# Designing a Minibinder for a Charged Patch on Inorganic Pyrophosphatase

How can a small helical protein grip a surface crowded with charges? This site on a bacterial inorganic pyrophosphatase is rich in aspartate and glutamate, with lysine and arginine scattered among them. Any side chain that displaces water here must make up for the lost hydration.

Target sequence: MSVEVTIEIPAGSRNKYEVDHETGKVKLDRYLFTPMAYPTDYGFIDHTLGEDGDPLDALVILPEPVFPGCLVDARVLGVFNMTDEAGGDDKLICVLDDVRYDHMQTIDDVPQHLRDEIEHFFVHYKDLEKGKEVSGTGWGDKAAAEQILAEAKDRYQG

Starting binder, 63 residues: SPQERAFRELVRLAIRELRREGTVSWRVQRAMRARVRRQGGYDPDHDDVRRAIRMAFRILRAQ

Folding the sequences together gives this model.
Amino acid sequence: MSVEVTIEIPAGSRNKYEVDHETGKVKLDRYLFTPMAYPTDYGFIDHTLGEDGDPLDALVILPEPVFPGCLVDARVLGVFNMTDEAGGDDKLICVLDDVRYDHMQTIDDVPQHLRDEIEHFFVHYKDLEKGKEVSGTGWGDKAAAEQILAEAKDRYQG
Amino acid sequence: SPQERAFRELVRLAIRELRREGTVSWRVQRAMRARVRRQGGYDPDHDDVRRAIRMAFRILRAQ
């Protein structure tokens, strides 16, 4: 299953960019307080609606970072989730839809060191800001991720 | 704490907007951030607003 992802933040960026879903304009939300960089390209899946009123978040494994606003066709491998008092925050783990990546089919095909980097980044990247931190994290397989995607697509219909 | 007070205000604003419009537009989200920032003590980012909207949906569903 392939999805279209609008990339907001290229891998390696300390700038937290956001793309306005309505206008397509790119805005700098924040320069990260911590000296940390996004471990993969990061954005949102077009034509989805999460429980927070925004499209579903995605991390996309690419051979080279793209740029804010760039559209990428990707395949879903799994999900990284974060939990707090307000509920879950799911980020689908995806890879470029390209035959050279067909060997990657599930979350287990994502190298352990990259999964470790993803978890470490999202747990810690705001540590130097005042505020509440992450309560729990978890990983889900492809079936779990596809269920989340289907629900978000259904929520979007209208 | 300042963070907790900021979060409660964001949730209150989100609930109000959801009741009025059924959604919280990105323009309104930016206005909410600006309002809470002006109160001082905490500088919310976009993720704080998303968390607040998520909580607002949960509160409204629990009525």
């Amino acid at each position: 299953m392939s999805v279209e992802v609008t990339i907001e933040i290229p891998a390696g960026s300390r700038n937290k960019y956001e793309v306005d879903h309505e206008t397509g304009k790119v805005k700098l939300d924040r320069y990260l307080f911590t000296p940390m960089a996004y471990p993969t390209d990061y954005g949102f899946i077009d034509h989805t609606l999460g429980e927070d009123g925004d499209p579903l978040d995605a991390l996309v494994i690419l051979p080279e970072p793209v740029f804010p606003g760039c559209l990428v066709d990707a395949r879903v491998l799994g999900v990284f989730n974060m939990t707090d008092e307000a509920g879950g925050d799911d980020k689908l783990i995806c890879v470029l839809d390209d035959v050279r990546y067909d060997h990657m089919q599930t979350i287990d095909d994502v190298p352990q060191h990259l999964r470790d980097e993803i978890e470490h980044f999202f747990v810690h990247y705001k540590d130097l800001e005042k505020g509440k931190e992450v309560s729990g994290t978890g990983w889900g397989d492809k079936a779990a991720a596809e269920q989340i995607l289907a629900e978000a697509k259904d929520r979007y219909q209208g | 704490s300042p963070q907790e007070r900021a979060f409660r205000e964001l949730v209150r604003l989100a609930i109000r907007e959801l009741r009025r419009e059924g959604t919280v537009s990105w323009r309104v989200q930016r206005a909410m951030r600006a309002r809470v920032r002006r109160q001082g003590g905490y500088d919310p980012d976009h993720d704080d607003v998303r968390r607040a909207i998520r909580m607002a949906f949960r509160i409204l569903r629990a009525q």

All structures and binding effects here are computed, not measured. Each design is built on the best one so far, called the current lead, and compared with it.

## 1. R50H and R58N

Would ordering R50H with R58N give me a better binder? No, a worse one is predicted. In the binder's third helix, R50 forms salt bridges with target D52, D54 and D57, while R58 hydrogen-bonds to the target's E85 backbone. The replacements are shorter and largely neutral, which may weaken either contact. No reliable pose emerges, and the starting binder stays the current lead.

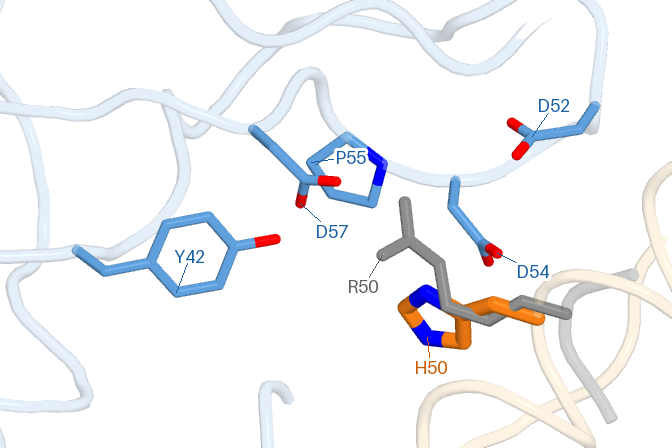
R50H near target D52, D54 and D57, with the old side chain gray, the new one orange and target residues blue. These views use one predicted model apiece and draw its polar contacts as dashes; some don't hold up in repeat predictions, and the text doesn't count them.

## 2. R51M and R61D

How does the R51M, R61D design compare with the current lead in affinity? It is predicted to fall far short. In the third helix, R51 pairs with target D84, and R61 only grazes target E51. Removing one positive charge and reversing another probably suits this acidic surface poorly, though the placement is uncertain and neither change is isolated.

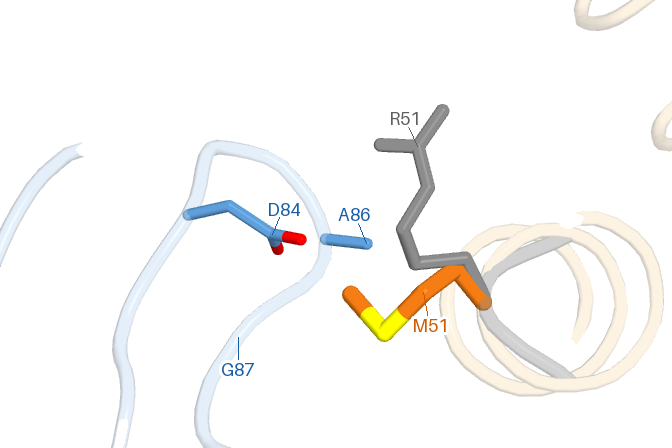
R51M, overlaid on the earlier pose, near target D84, A86 and G87.

## 3. M55P

Would you expect M55P to loosen the binder's hold? Yes, the predicted hold loosens greatly. Binder M55 rests against target A86. Proline lacks the backbone NH that a helix needs, so it may distort the third helix and displace neighboring arginines. No dependable pose is available to check this.

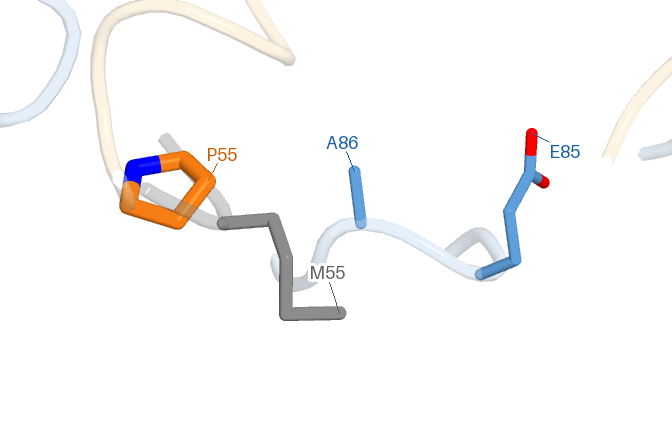
M55P beside target E85 and A86.

## 4. S25E and R54W

Would S25E with R54W be a better binder to order? No, it is predicted to be far worse. Binder loop residue S25 just brushes target E22, which glutamate might repel. Third-helix R54 pairs with target D84 and hydrogen-bonds to the target backbone at A86 and G88, a network that tryptophan is unlikely to reproduce. The pose is unresolved, and either change could contribute.

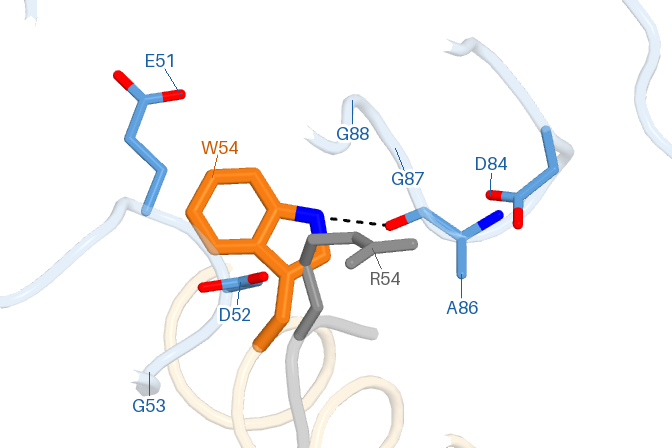
R54W near target D52, D84, A86 and G88.

## 5. R30I and R54E

Where does R30I with R54E stand against the current lead? Its predicted affinity falls far short, with no trustworthy pose. The binder's R30, in the second helix, lies against target K27. Glutamate at binder position 54 would face target D52 and D84, plausibly turning attraction into repulsion. This again suggests that R54 matters, although the accompanying change prevents a clean test.

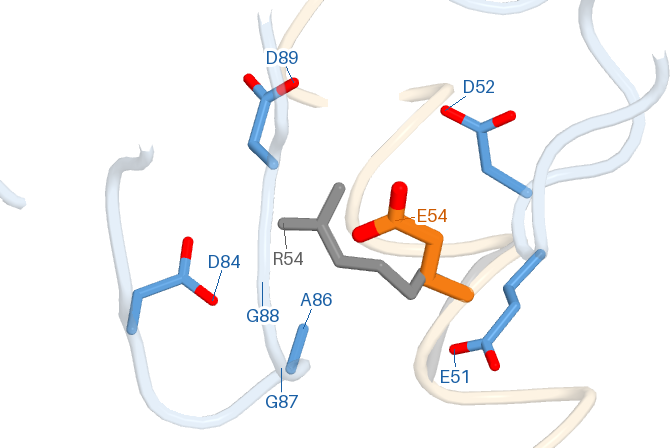
R54E, overlaid on the earlier pose, near target D52, D84 and G88.

## 6. H46S

Should H46S loosen the hold on the target? Yes, it loosens in the prediction. At the start of the third helix, binder H46 leans on target E18 and hydrogen-bonds to target D54. Serine is probably too short to do the same, though the design cannot be placed with confidence.

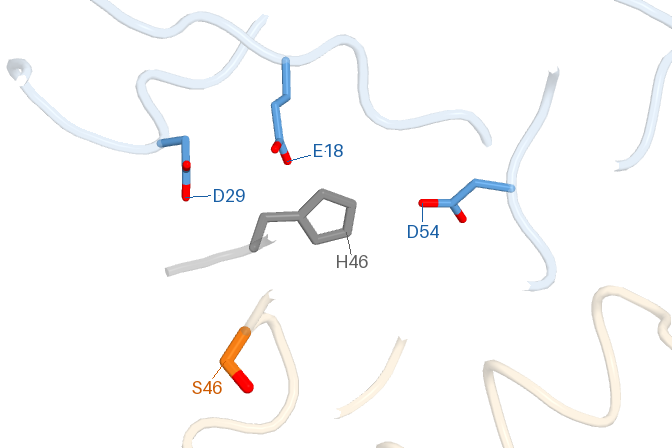
H46S near target E18, D29 and D54.

## 7. D43Q and D45E

Would ordering D43Q with D45E get me a better binder? No, the predicted binding is worse. In the loop before the third helix, Q43 loses the aspartate's salt bridge to target R30. E45 keeps target K126 and adds K16 and K132, but lies near the target's acidic D29 and E129. Binder P44 also loses its backbone bond to target R30. The new salt bridges apparently do not repay these costs.

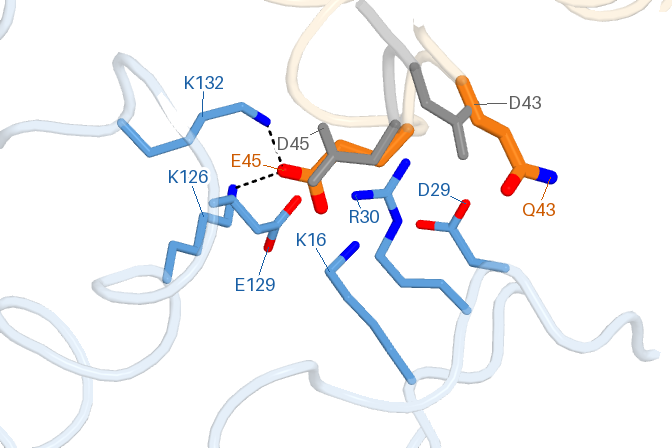
D45E and D43Q near target K16, D29, R30, K126, E129 and K132.

## 8. W26S

How does W26S compare with the current lead? It outperforms it in predicted affinity. In the second helix, W26 lies against target E18, D20 and K27, whereas serine hydrogen-bonds to target D20 and E22. Binder R51 also gains a salt bridge to target E85. A smaller side chain may fit this charged patch better than a bulky ring. W26S is carried forward.

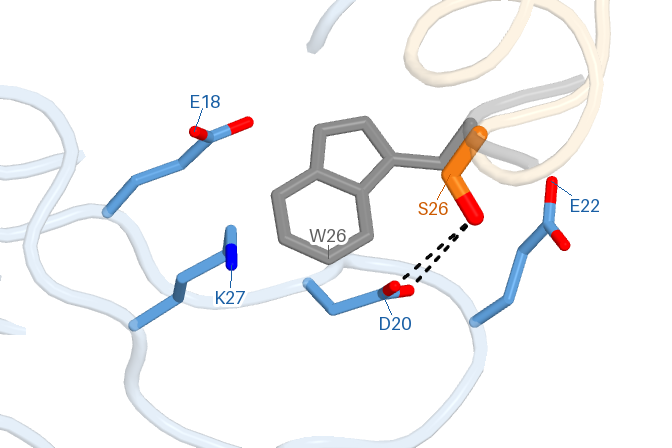
W26S among target E18, D20, E22 and K27.

## 9. R50S

Would you expect R50S to loosen the grip? Yes, a looser grip is predicted. Binder R50's salt bridges to target D52, D54 and D57 give way to a hydrogen bond with D54. This change comes alone, so it supports the idea that the acidic cluster needs a long, positive side chain.

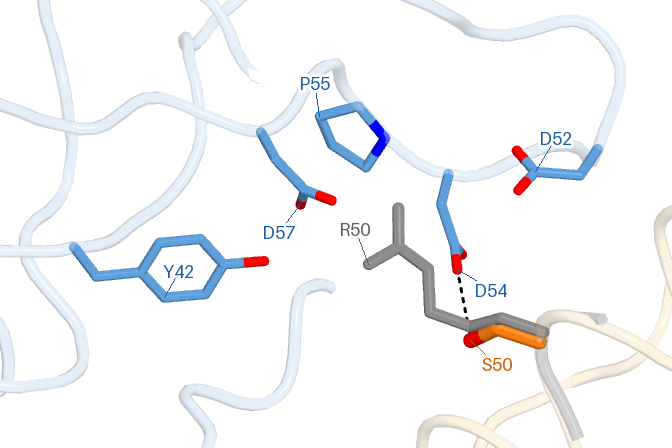
R50S near target D52, D54 and D57.

## 10. Q3K and Q29R

Is Q3K with Q29R a better binder to order? Yes, it is predicted to be better. In the first helix, K3 keeps the glutamine's contact with target G131 and adds a hydrogen bond to its backbone. In the second, Q29 hardly reaches target D54, while R29 forms a salt bridge with it. Either may help, and both join the current lead.

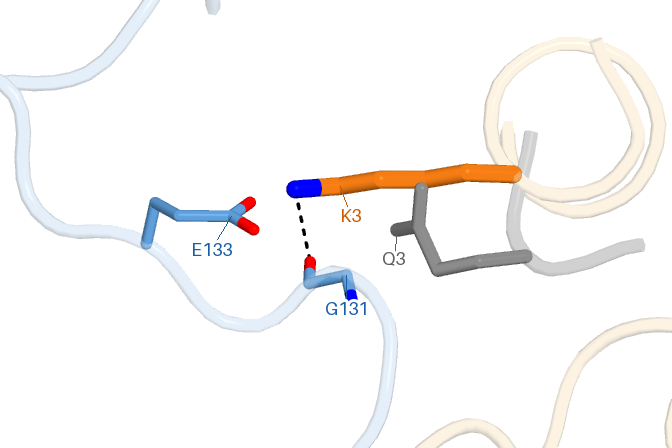
Q3K near target G131 and E133.

## 11. S26V and R29K

How does S26V with R29K measure up to the current lead? It matches it closely in predicted affinity. V26 rests on target D20 and keeps the backbone bond to target E22, but loses serine's side-chain bond. K29 preserves the salt bridge to target D54. Small size at 26 and positive charge at 29 may be enough. Neither change is kept.

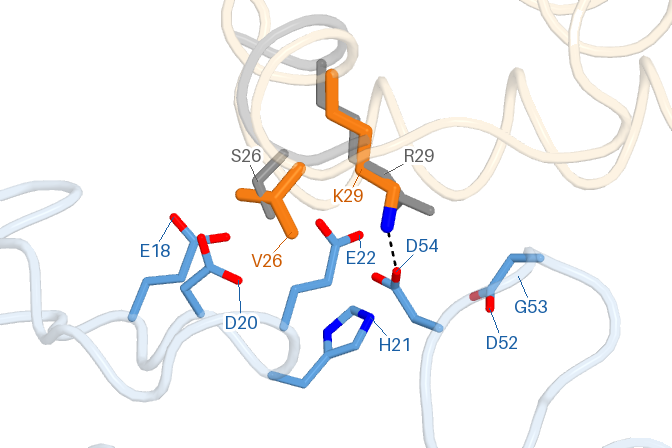
S26V and R29K near target D20, E22 and D54.

## 12. R33K

Will R33K loosen the binder's hold? Yes, the modelled hold is looser. This second-helix position keeps its salt bridge to target D29, so the local contacts do not explain the loss. Elsewhere, binder S26 loses a hydrogen bond to target E22 and binder R51 approaches the like-charged target K126, which may contribute.

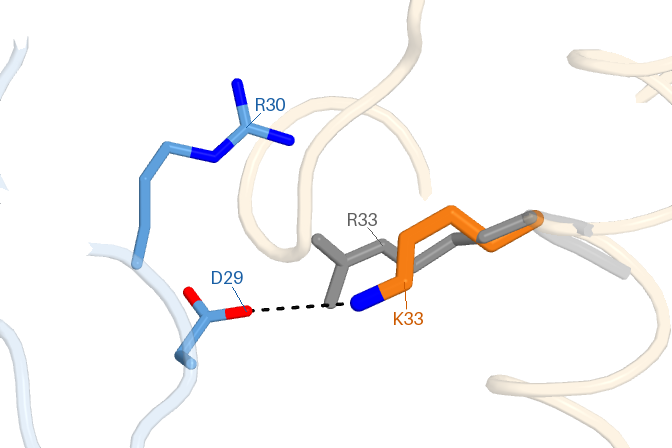
R33K near target D29 and R30.

## 13. D43N

Would ordering D43N give me a better binder? No, an equivalent one is predicted. N43 keeps the loop's backbone bond to target K132 but gives up the salt bridge to target R30. Binder D45 takes up that pairing, perhaps offsetting the loss. The current lead is unchanged.

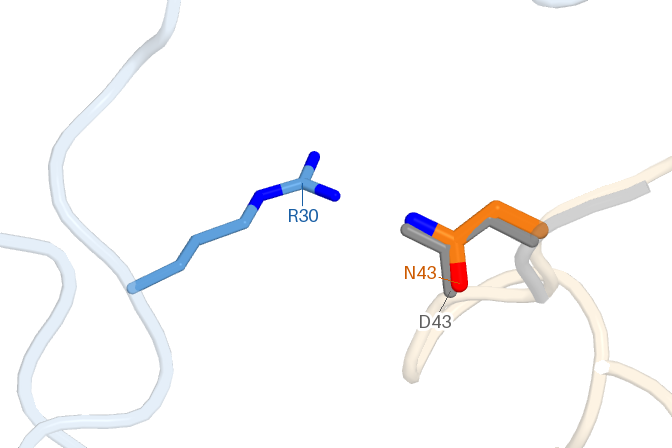
D43N beside target R30.

## 14. Y42F

How does Y42F compare with the current lead in affinity? It is predicted to outperform it. Either ring at this binder loop position lies against target G131 and K132, and small shifts elsewhere offer no clear explanation. Removing the hydroxyl may spare the cost of stripping water from it. Y42F is carried forward.

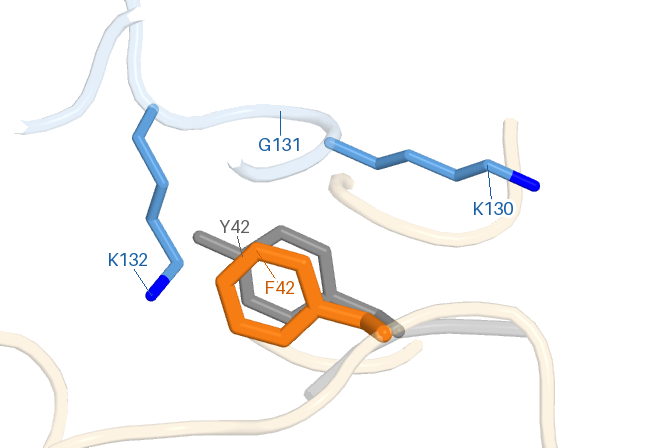
Y42F near target K130, G131 and K132.

## 15. H46R

Would you expect H46R to loosen the hold? No, the predicted hold is about the same. Arginine trades histidine's hydrogen bond to target E18 for salt bridges with target E8 and E18. It also sits near the positive target K16, which loses its pairing with binder D47. Gains and losses may cancel, and the change is not kept.

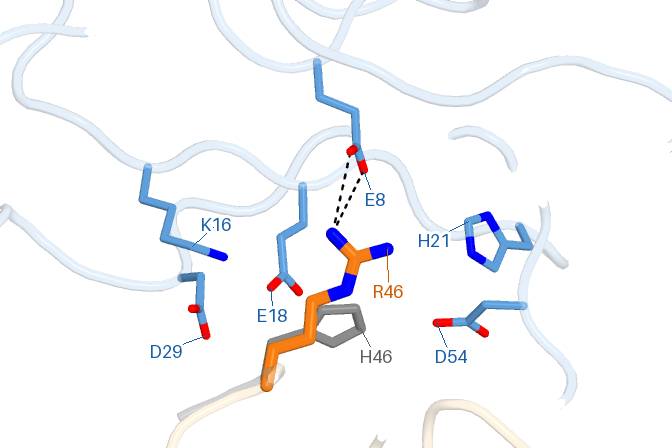
H46R near target E8, K16 and E18.

## 16. D43N and H46R

Would ordering D43N with H46R give me a better binder? Yes, a better one is predicted. R46 again pairs with target E8 and E18, and binder D45 takes over target R30 from position 43. Binder R29 gains a hydrogen bond to the target's D52 backbone, and binder D47 keeps target K16. Neither change helped alone, so they may cooperate, although D43N was tried before Y42F was present. Both are kept.

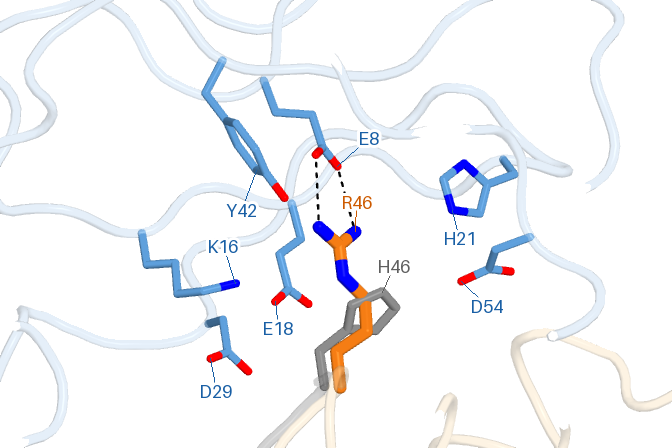
H46R near target E8, K16, E18 and D29.

## What this target wants

The best design carries Q3K, W26S, Q29R, Y42F, D43N and H46R. It is predicted to bind far better than the starting binder, with a confidently modelled interface.

Final sequence: SPKERAFRELVRLAIRELRREGTVSSRVRRAMRARVRRQGGFNPDRDDVRRAIRMAFRILRAQ

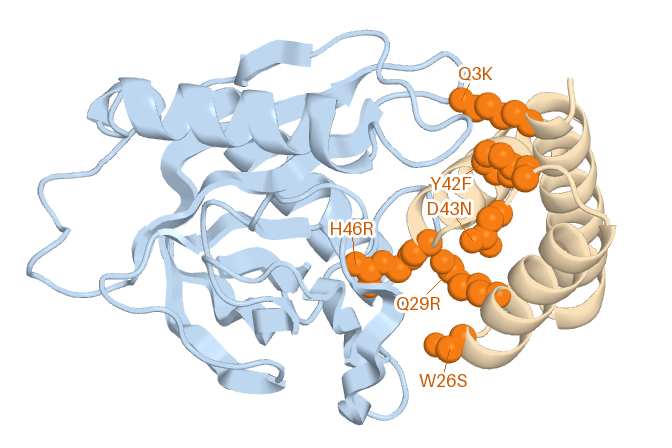
The final complex, with the target pale blue, the binder pale orange and changed side chains as orange spheres.

The predictions favor long, positive side chains facing the target's acids. Binder R50 pairs with target D54 and D57, R51 with D84, and R33 with D29, while R54 reaches the target's G88 backbone. The case for arginine is most direct at 50 and 33, and less certain at 51 and 54, which were changed only alongside other positions. Binder position 29 appears to accept arginine or lysine against target D54, and R46, accompanied by N43, engages target E8 and E18.

The target's basic residues are met by binder acids, with D45 facing target R30, K126 and K132, D47 facing K126, and D48 facing K132. The modelled interface also favors a small residue at binder position 26 and phenylalanine at 42, and it accommodates lysine at 3 near target G131 and E133.

The predictions argue against proline within the third helix, serine at 46 or 50, tryptophan at 26, and trading away the arginines that face the acidic loops. Extra salt bridges are no guarantee of improvement, especially when they bring like charges together.